How does an antibody grip a patch of exposed aromatic rings, prolines and alanine that offers few polar side chains to pair with? That is the problem posed by this site on a polyhydroxyalkanoic acid system family protein from the Terrabacteria group. All structures and mutation effects here come from a computer model's assessment of the interface, not from measurement.

Target: MPKSTVTVPHTLGKEEALNRLTGLLSQAKAQYGDRITDVHENWTESGGTFSFKAMNFTICGSLDVTDTDVEINGEYPWAAKPFQGTIEATLRERAERLLA

Starting antibody Fv: VH: DVQLQESGPSLVKPSQTLSLTCSVTGDSVARNYWSWIRKFPGNRLEYMGFVGTDGETDYNPSLKSRISITRDTSKNQYYLDLNSVTTEDTATYYCANWHLEYWGQGTLVTVSA VL: DIVLTQSPATLSVTPGNSVSLSCRASQSVSSVLHWYQQKSHESPRLLIKYASQLHSGIPSRFSGSGSGTDFTLSINSVETEDFGMYFCQQSYKFPATFGGGTKLEIK

Folding the sequences together gives this model.
């Protein structure tokens, strides 16, 4: 199973960063319409877990939030390997925008 | 439309290296992921490995010590090298795109003394 | 490696009748399973992608269903051009693997 790790630094502190990240995938779904479906998010005190379908793939992952960084981990089917760079860039761009 | 064509020898001796070329038209070898697959006598298909963007490769563990997949983006070609072949490597070899939608016609390679 | 087991090995059918071909995976492949037809002296032809999506240019008499470990290819009203080998293939986990095939032949 291909795995991605995206780390985004921030200066917000853990609590504020987590608040801004809540609904990350729901916001992406609004932008991409039917291209992202079956969105599930479960948030905790320091991060969360998520899953969604995109381009016929189920992608699962987690977020870990600290006072200085957000780490996003994703796992997806091997067939999605060619899209790994695009997925990571998109997640990085979105997280950077939310945490700015 | 994407077209793929295998070329190379049809007969290889045991212990030698089997070398095949896939010529691609209608798409860029440099910008995509490309596969090699083989079909043994008796209709068993085996995914051999791929080469992707930036030259990334991965190989079926059953072959990993013997296989090499490379590319030449200036010729829009990619290659299969299979070392130390035996008669068990006799098969029809196919090149294909990542999604296995476009396949070459296949080339039969016989390994025989 | 994920093993795909196809059944039956051979299926004899009179043209005009409908058939179903089975593919079972040794572990879940989600919906990342594809179906191919291969006739003698030809390359494999993609029929169904991602369990149920008809590939462009494939007749609508072909359909696919299933998820997880159990998958079915259905051919409604088999035509004489449909006889040949059928393979399932998973690309969920590396390396991609193929089923052993089902031979569809005229009864």
């Amino acid at each position: 199973m291909p795995k991605s790790t995206v780390t985004v630094p921030h200066t917000l502190g853990k609590e504020e960063a987590l608040n801004r990240l809540t609904g990350l995938l729901s916001q992406a779904k609004a932008q991409y319409g039917d291209r992202i479906t079956d969105v599930h998010e479960n948030w905790t005190e320091s991060g969360g877990t998520f899953s969604f379908k995109a381009m016929n793939f189920t992608i699962c992952g987690s977020l870990d939030v600290t006072d200085t960084d957000v780490e996003i981990n994703g796992e997806y089917p091997w067939a999605a390997k060619p899209f790994q760079g695009t997925i990571e860039a998109t997640l990085r761009e979105r997280a950077e925008r939310l945490l700015a | 439309d994407v077209q793929l064509q295998e070329s190379g020898p049809s007969l290889v001796k045991p212990s030698q290296t089997l070398s095949l070329t896939c010529s691609v038209t209608g798409d860029s070898v440099a910008r995509n992921y490309w596969s090699w697959i083989r079909k043994f006598p008796g209709n068993r298909l085996e995914y051999m490995g791929f080469v992707g963007t930036d030259g990334e490769t991965d190989y079926n563990p059953s072959l990993k010590s013997r296989i090499s997949i490379t590319r030449d983006t200036s010729k829009n070609q990619y290659y299969l090298d299979l070392n130390s072949v035996t008669t068990e490597d006799t098969a029809t070899y196919y090149c294909a795109n990542w999604h296995l939608e476009y396949w070459g016609q296949g080339t039969l390679v016989t390994v025989s003394a | 490696d994920i093993v795909l087991t196809q059944s039956p090995a051979t299926l004899s059918v009179t043209p005009g009748n409908s058939v179903s071909l089975s593919c079972r995976a040794s572990q879940s492949v989600s919906s990342v399973l594809h179906w191919y037809q291969q006739k003698s002296h030809e390359s494999p032809r993609l029929l169904i992608k991602y369990a149920s999506q008809l590939h462009s240019g494939i007749p609508s008499r072909f359909s696919g269903s299933g998820s997880g470990t159990d998958f079915t290819l259905s051919i409604n009203s088999v035509e004489t051009e449909d006889f040949g080998m059928y393979f399932c293939q998973q690309s969920y986990k590396f390396p991609a693997t193929f089923g052993g095939g089902t031979k569809l032949e005229i009864k």

Numbering is sequential along each chain. Antibody residues are marked VH or VL, and unmarked residues belong to the target. Each design mutates the incumbent, the best design so far.

## Design 1

What does VH E56→D, in CDR-H2, do?

Prediction: Expected binding is about the same, and the incumbent stays. Glutamate forms a salt bridge with K81, which the shorter aspartate hardly reaches, so the bridge seems to contribute little.

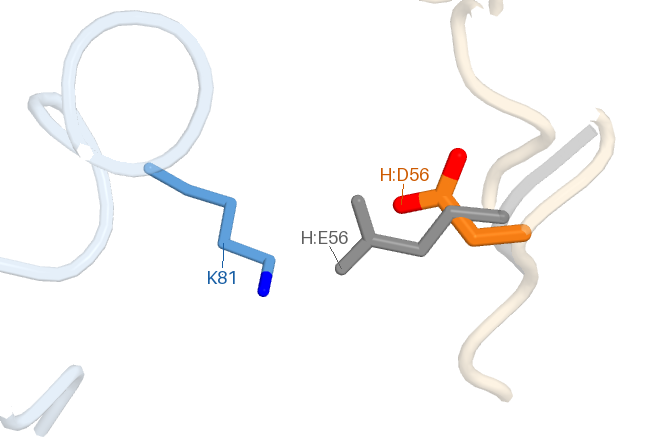
VH E56→D near K81, with the old side chain gray, the new one orange and the target blue. In every panel, a dashed line is a polar contact in that particular model; a bond that most other predictions lack is treated as absent in the text.

## Design 2

How does VL Y50→E/Q53→A fare in CDR-L2?

Prediction: It is a far poorer predicted binder. Originally the tyrosine rests against N56 and F57, and the glutamine hydrogen-bonds to N56. The model cannot place the mutant reliably, and either substitution could be responsible.

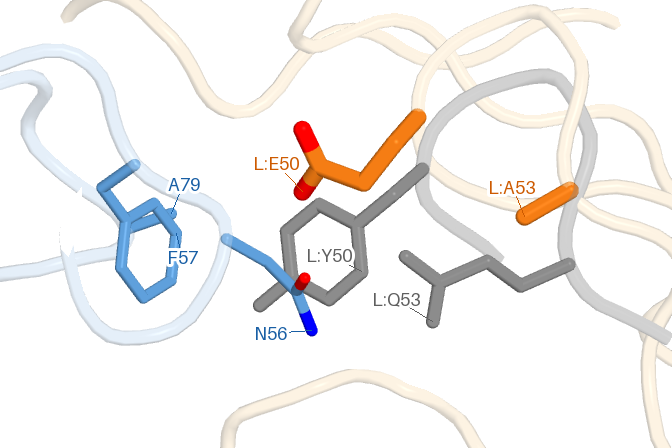
VL Y50→E/Q53→A with target N56, F57 and A79.

## Design 3

What follows from VL K93→T in CDR-L3?

Prediction: Modelled binding hardly moves. Both residues only graze W78, so little is apparently at stake.

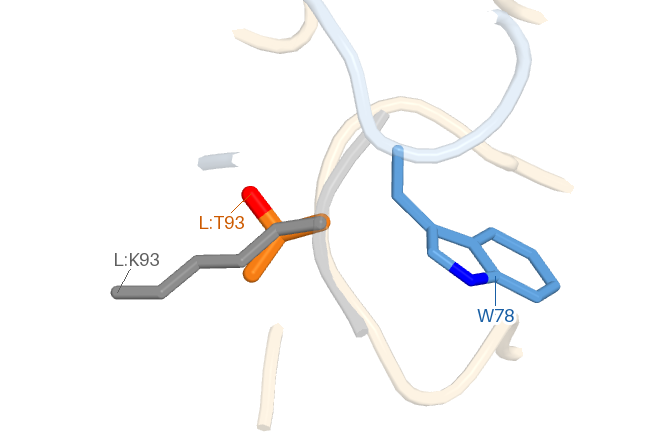
VL K93→T beside target W78.

## Design 4

What happens when VL F94→Y adds a hydroxyl in CDR-L3?

Prediction: This is expected to hurt. Phenylalanine lies against W78, whereas the tyrosine mutant has no dependable placement. A hydroxyl may be hard to accommodate in this nonpolar contact.

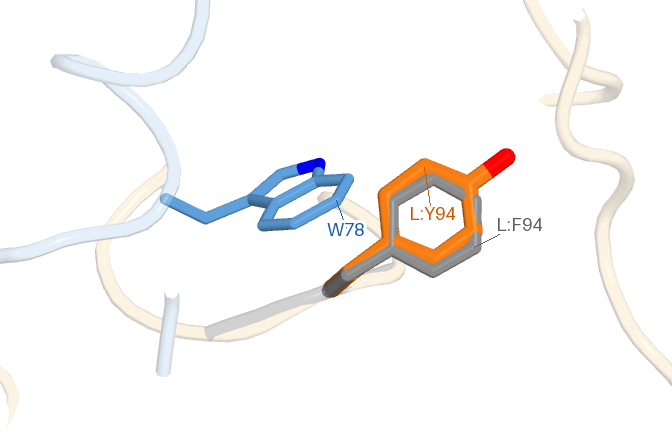
VL F94→Y beside target W78.

## Design 5

What comes of changing both third CDRs with VH H99→F/VL S91→T?

Prediction: The pair is more likely to bind, by the model, and joins the incumbent. The partners are unchanged: VH 99 meets F83, while VL 91 touches W78 and shares a backbone hydrogen bond with A79. Less polar side chains may suit these greasy neighbours, but neither mutation can be credited alone.

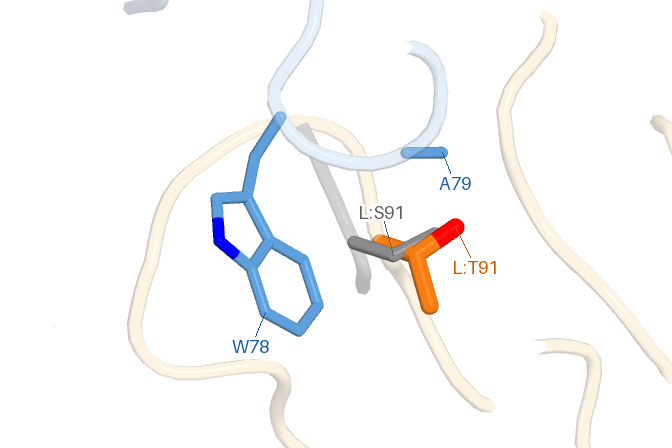
VL S91→T with target W78 and A79.

## Design 6

How does VH E56→Y fare in CDR-H2?

Prediction: It makes a poorer predicted binder. The charge that pairs with K81 is gone, and the complex becomes uncertain. Since aspartate gives up the bridge harmlessly, the ring's bulk is the likelier cause.

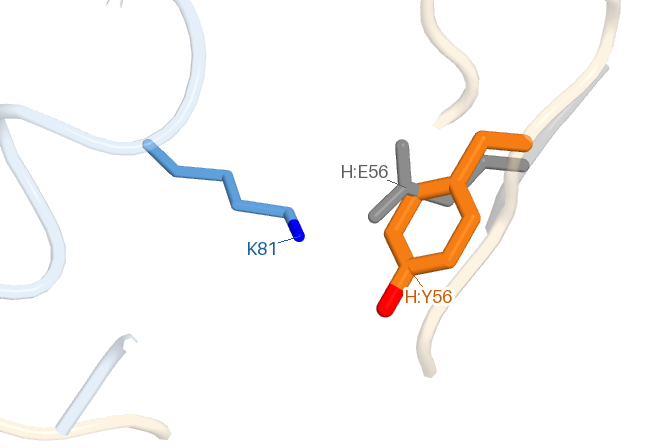
VH E56→Y near target K81.

## Design 7

What does VH F99→M/VL Y92→R do in the third CDRs?

Prediction: It is expected to hurt badly. In the incumbent, VH F99 contacts F83, while VL Y92 covers M1 and P77 and bonds backbone to backbone with W78. No reliable arrangement emerges without the two rings, and their shares of the loss cannot be separated here.

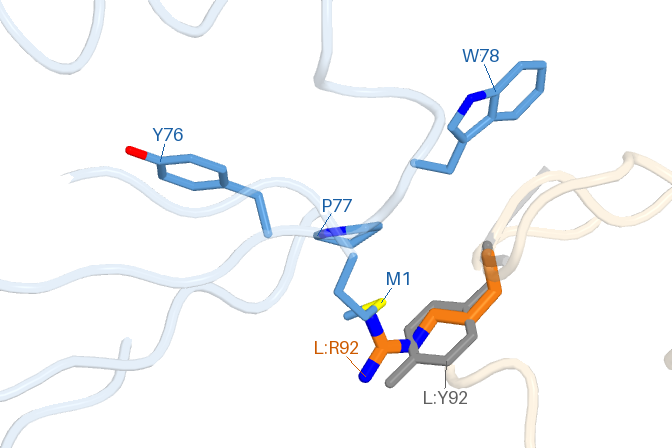
VL Y92→R, laid onto the earlier design's pose, with target M1, Y76, P77 and W78.

## Design 8

What is the effect of VL F94→I in CDR-L3?

Prediction: The mutant is less likely to bind, by the model. Isoleucine still touches W78, and contacts even appear elsewhere: VH D58 hydrogen-bonds to W78, VL T91 meets A79 and VL K93 meets M1. These do not explain the decline, though this result and tyrosine's together suggest a specific fit for phenylalanine.

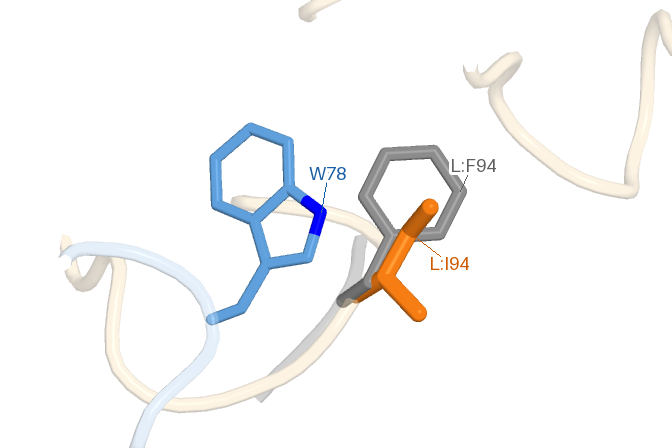
VL F94→I beside target W78.

## Design 9

What does VL S31→F do in CDR-L1?

Prediction: It is expected to hurt. Serine makes no consistent target contact, and with phenylalanine the docking is uncertain. Perhaps the edge of the interface lacks room for a ring.

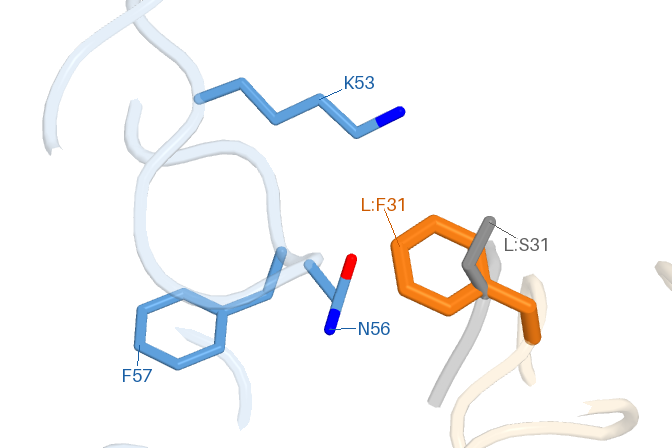
VL S31→F with target K53, N56 and F57.

## Design 10

What if VH E56→N puts a neutral amide in CDR-H2?

Prediction: Expected binding stays level, and the incumbent is kept. Asparagine loses the K81 bridge and finds no lasting partner, again suggesting that this charge is dispensable.

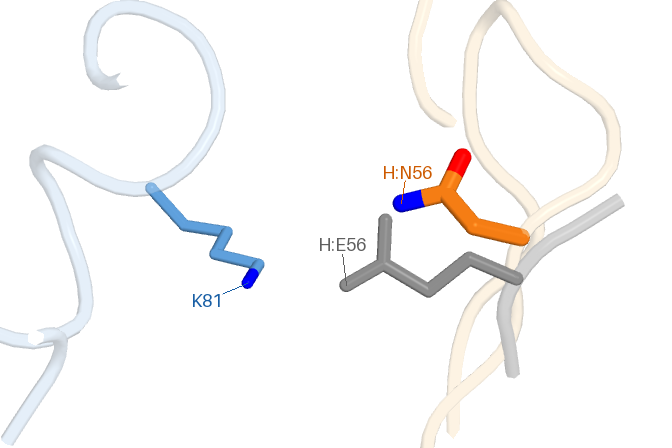
VH E56→N near target K81.

## Design 11

How does VH F50→E, also in CDR-H2, fare?

Prediction: It is about as likely to bind, by the model, and is not adopted. Packing against W78 gives way to a salt bridge with K81, which VH D58 now pairs with too. The new attractions may offset the lost ring.

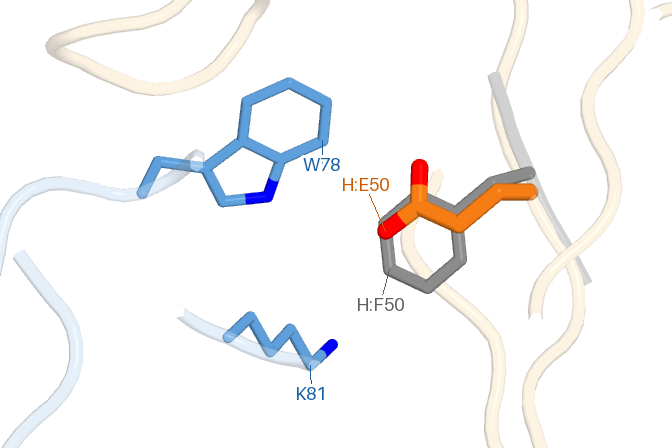
VH F50→E with target W78 and K81.

## Design 12

What follows from VH W98→F in CDR-H3?

Prediction: This better predicted binder becomes the incumbent. Tryptophan contacts W78, A79, K81 and P82 and hydrogen-bonds to the A79 backbone. Phenylalanine gives up that bond and, here, the K81 contact, while VH F99 gains P82. The smaller ring may let the loop settle more snugly.

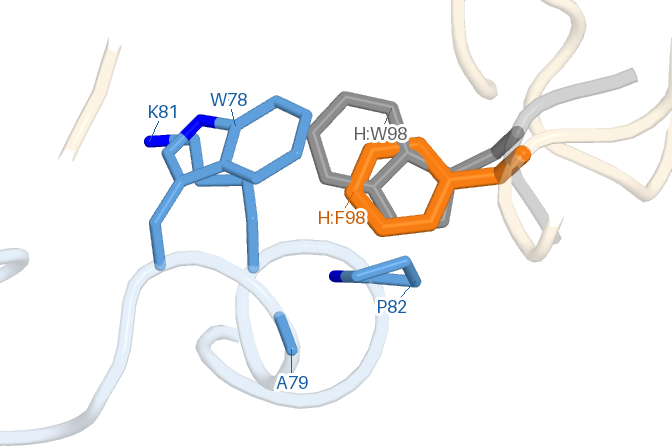
VH W98→F with target W78, A79, K81 and P82.

## Design 13

What does VH F98→L/VL Q53→H do across CDR-H3 and CDR-L2?

Prediction: By the model, binding is far less likely. The mutations replace the ring against W78, A79 and P82 and the amide bonded to N56, leaving no trustworthy complex. Either could account for the drop.

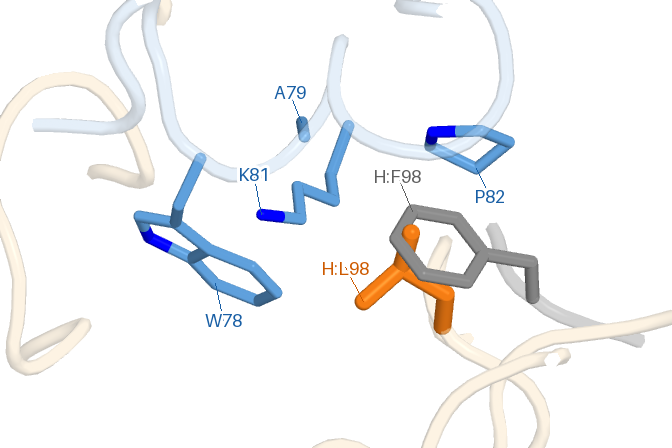
VH F98→L with target W78, A79, K81 and P82.

## Design 14

What does VH F99→M do on its own in CDR-H3?

Prediction: It is expected to hurt. Phenylalanine sits against P82 and F83, whereas methionine merely brushes A79, suggesting that a flexible chain cannot stand in for the flat ring. The steeper fall in design 7 hints that VL Y92→R does additional harm.

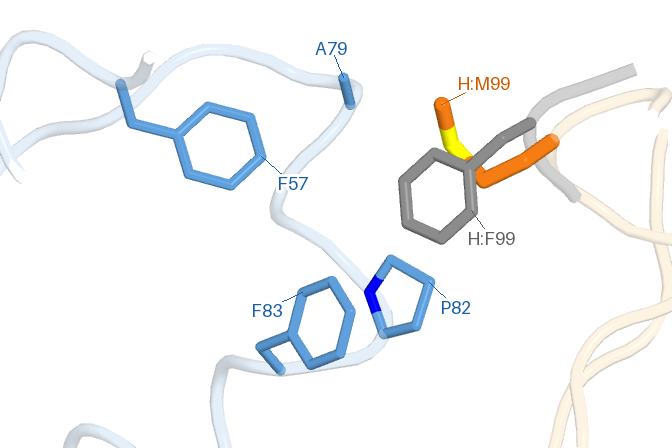
VH F99→M with target F57, A79, P82 and F83.

## Design 15

How does VL V32→Y fare in CDR-L1?

Prediction: It is expected to help, and is carried forward. Valine reaches only P77. Tyrosine keeps that contact, adds F57 and hydrogen-bonds to the backbone of N56 and T58. It probably suits this spot because nonpolar surface lies next to backbone groups that can satisfy a hydroxyl.

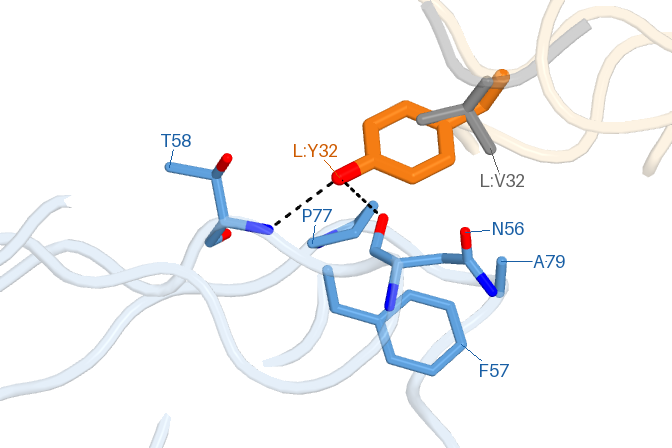
VL V32→Y with target N56, F57, T58, P77 and A79.

## Design 16

What is the effect of VH F98→I in CDR-H3?

Prediction: The result is a far poorer predicted binder. The incumbent's ring spans W78, A79, K81 and P82, while the mutant cannot be positioned with confidence. A branched aliphatic chain probably lacks the broad face needed here, which also fits design 13.

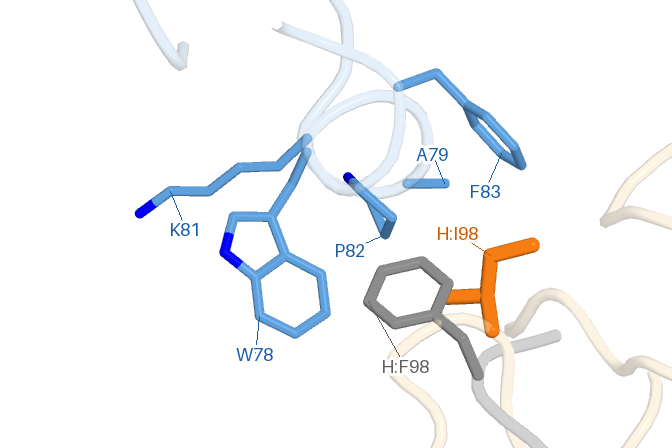
VH F98→I with target W78, A79, K81, P82 and F83.

## Design 17

What does VH Y33→I do in CDR-H1?

Prediction: The model makes this design less likely to bind. Both side chains touch P82, but the bridge from VH E56 to K81 disappears. That bridge seems dispensable in other designs, so a poorer fit against the proline may matter more.

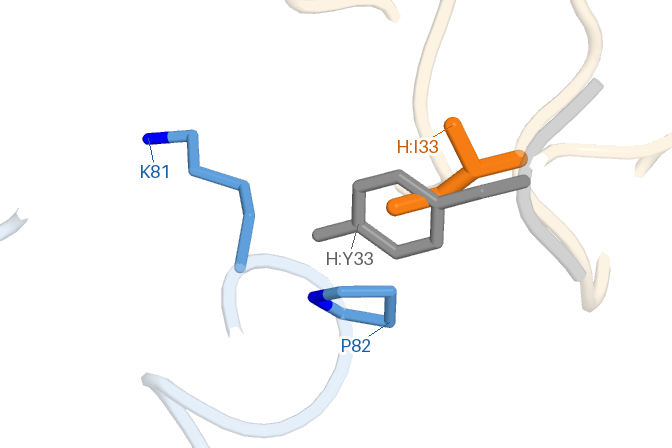
VH Y33→I with target K81 and P82.

## What the target wants

Design 15 is the best overall, carrying VH W98→F/H99→F and VL V32→Y/S91→T. It is a far better predicted binder than the start, although confidence in its interface is only moderate.

Final sequence: VH: DVQLQESGPSLVKPSQTLSLTCSVTGDSVARNYWSWIRKFPGNRLEYMGFVGTDGETDYNPSLKSRISITRDTSKNQYYLDLNSVTTEDTATYYCANFFLEYWGQGTLVTVSA VL: DIVLTQSPATLSVTPGNSVSLSCRASQSVSSYLHWYQQKSHESPRLLIKYASQLHSGIPSRFSGSGSGTDFTLSINSVETEDFGMYFCQQTYKFPATFGGGTKLEIK

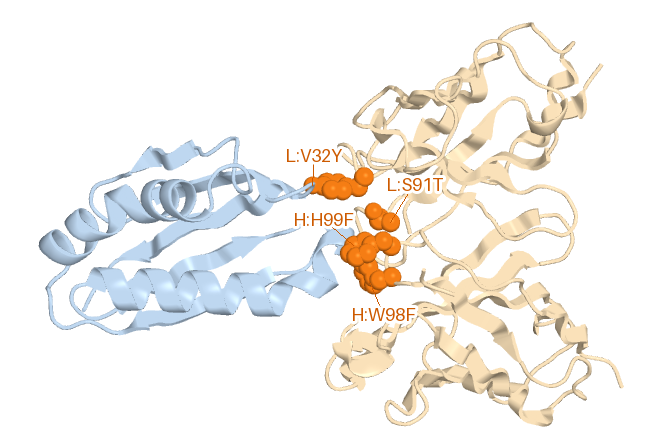
The final complex, with the target pale blue, the binder pale orange and side chains that differ from the start as orange spheres.

The predictions favor an aromatic enclosure around the target's stretch from P77 to F83. W78 is surrounded by VH Y47, VH F50, VH F98, VL T91, VL F94 and VL A96, while VL T91 and VL Y92 supply backbone hydrogen bonds. Phenylalanine is the preferred residue among those tried at VH 98, VH 99 and VL 94, and tyrosine at VH 33 suits P82. Toward N56 and F57, the model favors tyrosine at VL 32, which both packs and hydrogen-bonds. VL Y50, VL Q53 and VL Y92 look worth keeping, though they are tested only in paired mutations.

Charge pairing with K81 appears optional: VH 56 accepts smaller polar residues, and VH 50 tolerates either phenylalanine or glutamate. The predictions argue against bulky rings at VH 56 and VL 31, a hydroxyl at VL 94, and aliphatic replacements for the rings at VH 33, VH 98, VH 99 and VL 94.